Researcher: The target is a lipocalin-like domain-containing protein from Pedobacter.

Target sequence: MKNKFLAVLLVIAAAFTACKKDKVQEPEENVLPAGKYRLIEMQQTDAAGKDSVTVKYPVSSLSLTFDQEKQTANVTGKPELLQMTGSYNVKADGSLTDAKVSTSRSVPGENDMNVAGHLTAGEKFEVKGGTIIIHAKNKGYLVFSMQK

Starting minibinder: SEAEEIFQEGVDAIRKQLAELQRVYRKAQRLDTDAAVEELKRLRVSLANMFDMNTTAHPGLAFSSQEFQQLLREHAALLKKIAEYREAYARRRQ

Here is the predicted structure of the unmutated complex.
């Protein structure tokens, strides 16, 4: 991640050529993960972080994708019973901002409210060996694994 | 409104989960095993997050709902009992 930012800084210096490219260039955009990622795990903590528990999702239809052009992260599907969507603006350092989370009107499954809560509190993501981890402020994290 | 309905669905889910936590607490007191205490921990953490979600997503409704505020008080009372039990359990296993 640091190496990509250093390369972007060098491109900015080179962009002082005679073209309109001395403005913000496409190479300064953060390169986002490609592909579709399915929720496989939620870690839940209390606010003090003294207890943590893990919920596993061997089967779920909640998926995460990134839009390289719009620099957004998008989540849609069902962890258990509750259809939900989420979106974030993605910053160059992996920060997630402007969280927008909606759920269907139905009886939630046992952990559905907490998945929605984790998405709403999502503040950054990281890439770890074929997985994407969304860190939820004061709640734990969600783990998404690449599909196919 | 839609927001009020979603909030009330959350309240109903919380009430159900609070009743389940009370049941698991009594079960843990009766069985007094590591497995029962671990189940108690899982439900305690899950329910705390459910309360936080409903509060954070609907702060005005959470503040003004007598029903939700009563559930918060019942939850706080139960958490104190659970903490005392877990502390006593840990001491017995020293």
């Amino acid at each position: 991640m640091k190496n990509k930012f250093l390369a972007v800084l060098l491109v900015i210096a080179a962009a002082f050529t005679a073209c309109k490219k001395d403005k913000v260039q496409e190479p300064e955009e953060n390169v986002l993960p490609a592909g579709k990622y399915r929720l496989i795990e939620m870690q839940q903590t209390d606010a003090a972080g003294k207890d943590s528990v893990t919920v596993k999702y061997p089967v779920s239809s909640l998926s995460l994708t990134f839009d390289q052009e719009k620099q957004t992260a998008n989540v849609t599907g069902k962890p258990e019973l509750l259809q939900m969507t989420g979106s974030y603006n993605v910053k160059a350092d992996g920060s997630l901002t402007d969280a927008k989370v909606s759920t269907s009107r139905s009886v939630p499954g046992e952990n559905d409210m907490n998945v929605a809560g984790h998405l709403t509190a999502g503040e950054k993501f990281e890439v770890k060996g074929g997985t994407i981890i969304i860190h939820a402020k004061n709640k734990g994290y969600l783990v998404f694994s690449m599909q196919k | 409104s839609e927001a009020e309905e979603i909030f009330q669905e959350g309240v109903d889910a919380i009430r159900k989960q609070l009743a389940e936590l009370q049941r698991v607490y009594r079960k843990a007191q009766r069985l007094d095993t590591d497995a029962a205490v671990e189940e108690l921990k899982r439900l305690r953490v899950s329910l705390a997050n459910m309360f936080d979600m409903n509060t954070t997503a609907h702060p005005g409704l959470a503040f003004s709902s007598q029903e939700f505020q009563q559930l918060l008080r019942e939850h706080a009372a139960l958490l104190k009992k659970i903490a005392e039990y877990r502390e006593a359990y840990a001491r017995r296993r020293q």

Modeller: All structures and effects on binding here are computed by a model rather than measured.

Researcher: What does M50V do to the binder in the first round?

Modeller: It is predicted to bind far worse. M50, in helix 2, rests against the target's M113 and makes a backbone hydrogen bond to its N114. The variant cannot be placed reliably, so its contacts are unknown. Valine is shorter and less suited to a helix, and either could matter.

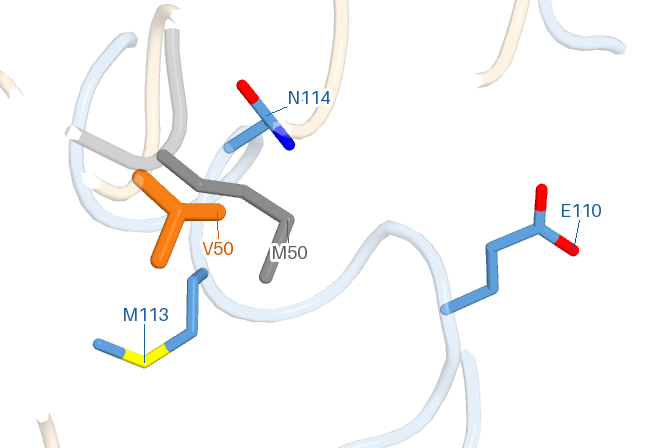
M50V near target E110, M113 and N114, with the old side chain gray, the new one orange and target residues blue. The close-ups each come from a single predicted structure, whose polar contacts are dashed; the discussion ignores those that don't recur across predictions.

Researcher: And S46Y, one helical turn earlier?

Modeller: That comes out far behind the start. S46 hydrogen-bonds to target N114 through both backbone and side chain. The tyrosine variant has no dependable bound structure, but a large ring plausibly cannot fit where serine approaches so closely.

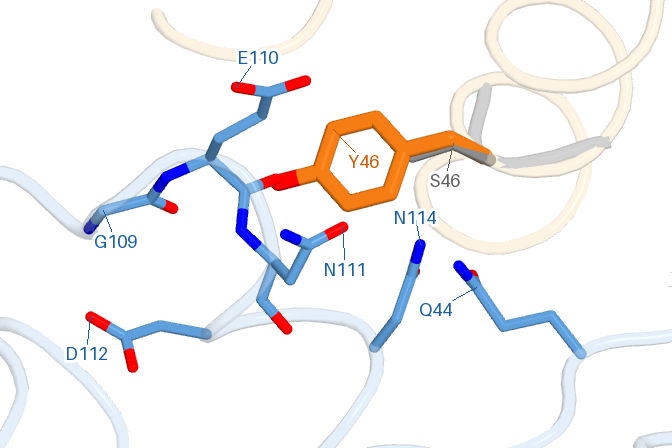
S46Y overlaid on the earlier design's pose, with target Q44, G109, E110, N111, D112 and N114.

Researcher: What about its neighbour, with V45N?

Modeller: It is expected to hurt badly, so the start remains the best design so far. V45 nestles against target Q44, T45 and V53. The variant's placement is uncertain; my inference is that polar asparagine is costly to bury against these strands.

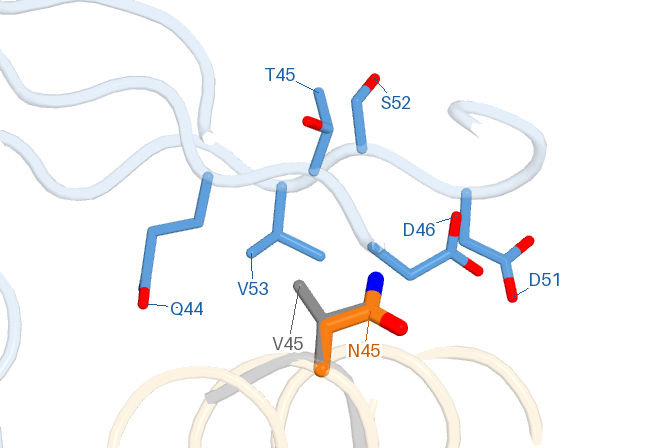
V45N overlaid on the earlier design's pose, with target Q44, T45, D46, D51, S52 and V53.

Researcher: How does L43K fare, also in helix 2?

Modeller: It is predicted to bind far better and is carried forward. Leucine only grazes target E110, whereas lysine forms a salt bridge with it. Binder E9 also gains contact with target V107. The benefit could come from pairing charges or from removing a greasy side chain beside an acidic loop residue.

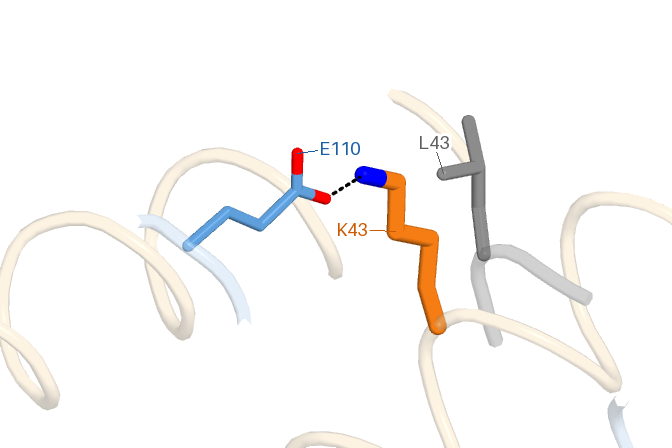
L43K beside target E110.

Researcher: With K43 in place, what does N49L do?

Modeller: The prediction hardly moves, so N49 stays. This helix 2 asparagine lightly brushes target Q44, T45, N114 and K139, while leucine sits more firmly against Q44 and K139. Binder V45 trades target T45 for D51, and binder E9 loses target V107. The contacts shift without an evident net gain.

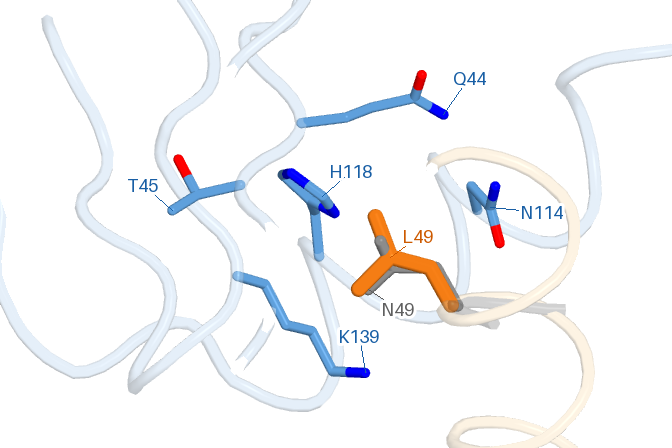
N49L among target Q44, T45, N114, H118 and K139.

Researcher: And E2G, at the beginning of helix 1?

Modeller: It comes out far behind the best design so far. E2 lies against target R105, which glycine scarcely reaches, and binder E9 moves its packing from target V107 to R105. Glycine may loosen the start of the helix, though the contacts alone don't explain so large a drop.

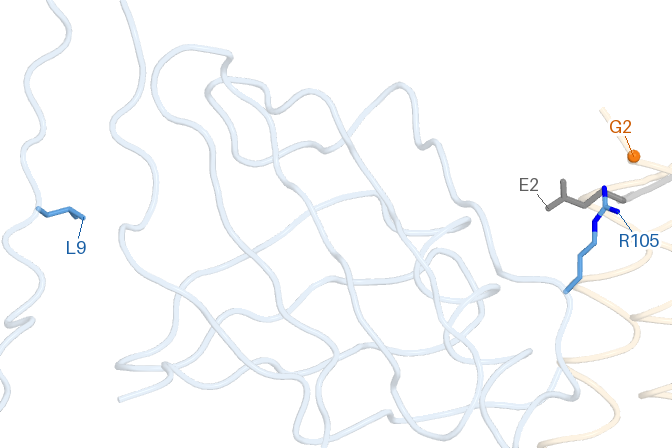
E2G with the target's L9 and R105.

Researcher: What happens with G10N, further along that helix?

Modeller: This substitution is expected to help, and it is kept. Glycine hardly meets target M113, while asparagine settles against it. Binder E9 gains a salt bridge to target R105 and a hydrogen bond to the S106 backbone but loses V107, and binder M53 loses target A116. Filling space beside M113 and steadying the helix are both plausible reasons.

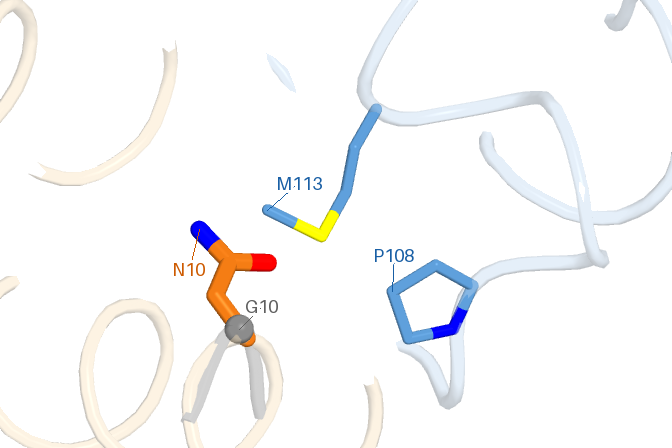
G10N near target P108 and M113.

Researcher: Back at position 49, how does N49D compare?

Modeller: Predicted binding is far worse. In the best design so far, N49 hydrogen-bonds to the backbone of target T45. Aspartate instead bonds to target N114 and forms a salt bridge with K139. Meanwhile binder M50 loses its backbone hydrogen bond to N114, and binder V45 exchanges target T45 for D51. The new charge seems to disturb its neighbours more than the salt bridge repays.

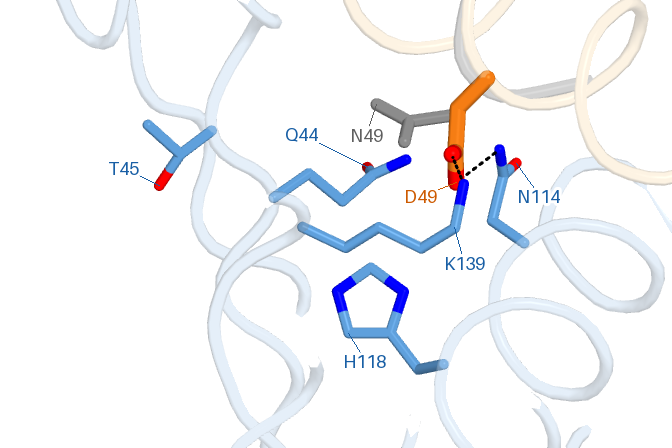
N49D among target Q44, T45, N114, H118 and K139.

Researcher: What does the round with E9L show?

Modeller: It comes out ahead and joins L43K/G10N. Glutamate touches target S106, hydrogen-bonds to its backbone and pairs with R105. Leucine gives up the polar bonds but lies along R105, S106 and V107, and binder I6 gains contact with target S104. Helix 1 may profit more from covering this loop than from polar bonds that compete with water.

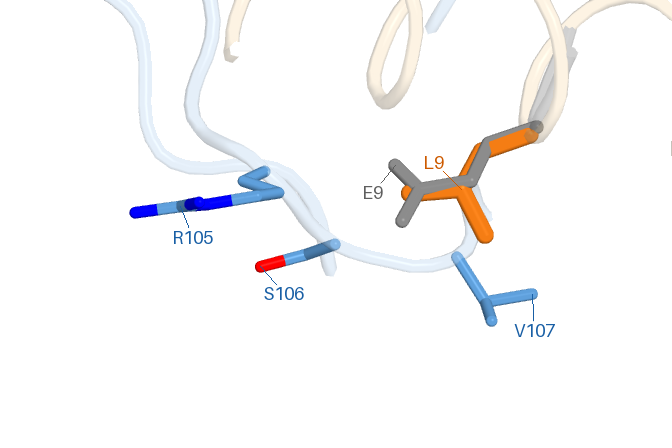
E9L beside target R105, S106 and V107.

Researcher: And N54V, in helix 2?

Modeller: It comes out about level and is not kept. N54 leans on target M113, while valine only skims it, suggesting that this contact contributes little.

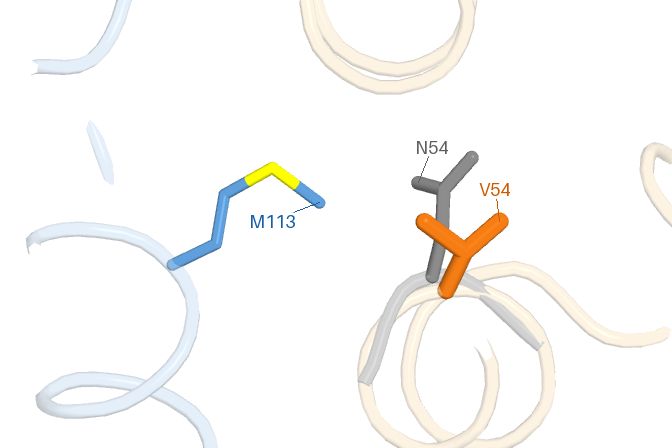
N54V beside target M113.

Researcher: How about V45I?

Modeller: No real change in binding is predicted, so valine stays. Isoleucine keeps the contacts with target Q44, T45 and V53 and extends to D46, D51 and S52, while binder N49 gains a hydrogen bond to Q44. Taken with V45N, this suggests that nonpolar character matters here and valine already supplies enough.

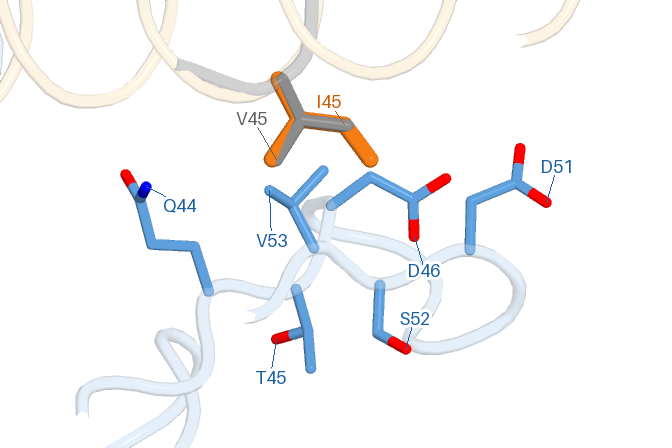
V45I among target Q44, T45, D46, D51, S52 and V53.

Researcher: What is the effect of M53A?

Modeller: It is expected neither to help nor to hurt, and M53 is retained. From helix 2, methionine covers target M113 and G117, which alanine hardly reaches. Unlike M50, this methionine appears dispensable.

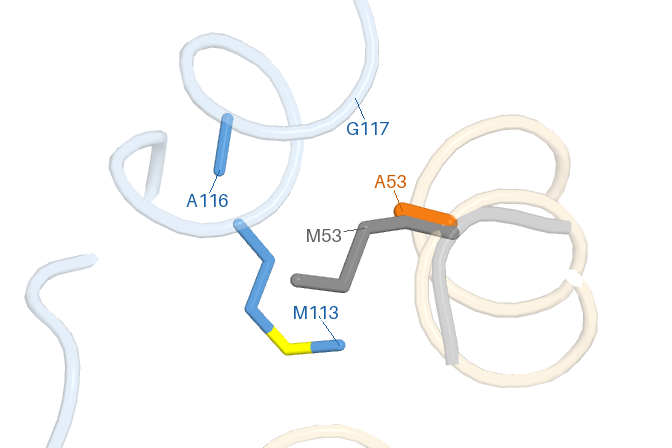
M53A near target M113, A116 and G117.

Researcher: Returning to helix 1, what about L9I?

Modeller: The prediction is about even, so leucine stays. Isoleucine keeps contact with target R105 but not S106 or V107, and binder N54 loses target M113. Covering the whole stretch therefore seems unnecessary; the benefit of E9L may lie more in having a nonpolar side chain against R105.

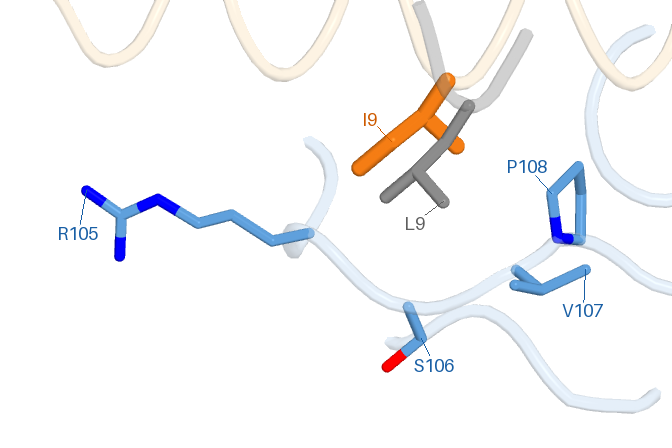
L9I beside target R105, S106, V107 and P108.

Researcher: What does reversing a charge with E2R do?

Modeller: Expected binding is much the same, and the substitution is left out. E2 now only brushes target R105. Arginine lies against it and hydrogen-bonds to the backbone of target T103, but also brings positive charges close together. Those effects may cancel, or each may be small.

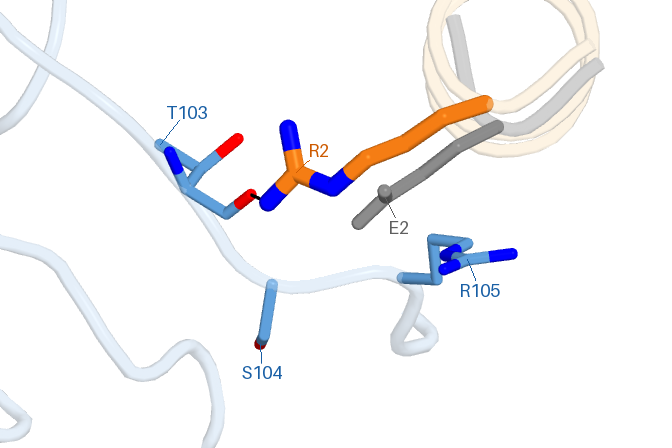
E2R near target T103, S104 and R105.

Researcher: And E2Y?

Modeller: It ties with the best design so far in the prediction, so E2 remains. Tyrosine makes fuller contact with target R105 than glutamate does, to no apparent benefit. Since acidic, basic and aromatic residues all serve, the glycine result more likely reflects backbone flexibility, although it comes from an earlier design.

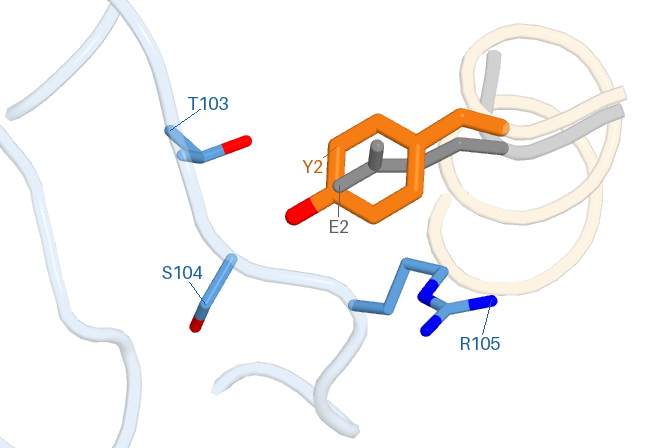
E2Y near target T103, S104 and R105.

Researcher: How does K43N fare?

Modeller: It is predicted to bind about equally well, and lysine stays. The salt bridge to target E110 disappears, and asparagine finds no lasting contact with the target. The large gain from L43K may therefore owe more to removing leucine than to pairing charges, unless the helix 1 substitutions have made the bridge redundant.

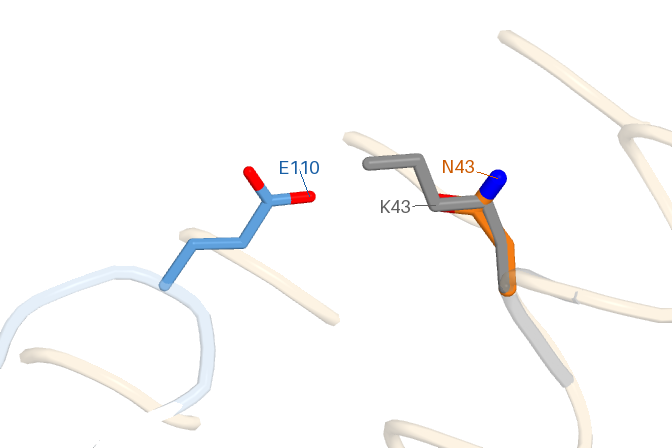
K43N beside target E110.

Researcher: Which design is best overall?

Modeller: E9L/G10N/L43K, which comes out far ahead of the start and has a confidently predicted interface.

Its sequence: SEAEEIFQLNVDAIRKQLAELQRVYRKAQRLDTDAAVEELKRKRVSLANMFDMNTTAHPGLAFSSQEFQQLLREHAALLKKIAEYREAYARRRQ

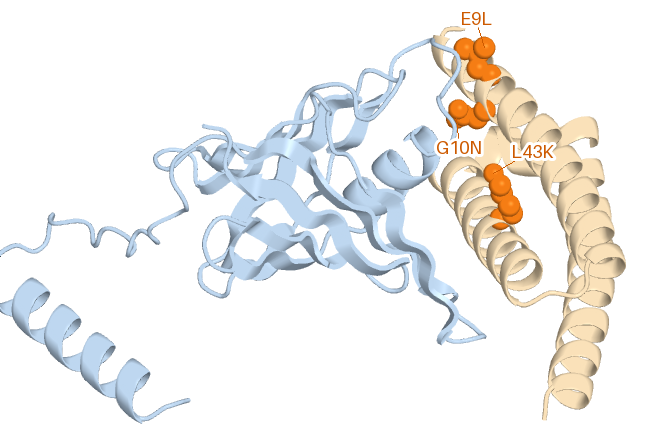
The whole final complex, with the target pale blue, the binder pale orange and side chains that differ from the start as orange spheres.

Researcher: So what does this target want from a binder?

Modeller: The predictions favor a closely fitting helix 2: valine or isoleucine at 45 against target Q44, T45 and V53, a small hydrogen-bonding serine at 46 for target N114, and methionine at 50 against target M113. Around these, binder R44 pairs with target D46 and D51, binder R86 with D51, and binder D52 with target K139, though no substitution tests those pairs.

On helix 1, they favor leucine or isoleucine at 9 against target R105, and asparagine over glycine at 10 beside M113. Binder position 43, near target E110, does best with a polar residue, which need not be charged. Binder positions 53 and 54 tolerate the changes tried.

The predictions argue against glycine at binder position 2, leucine at 43, asparagine at 45, a bulky ring at 46, aspartate at 49 and valine at 50. Extra contacts alone do not reliably improve predicted binding.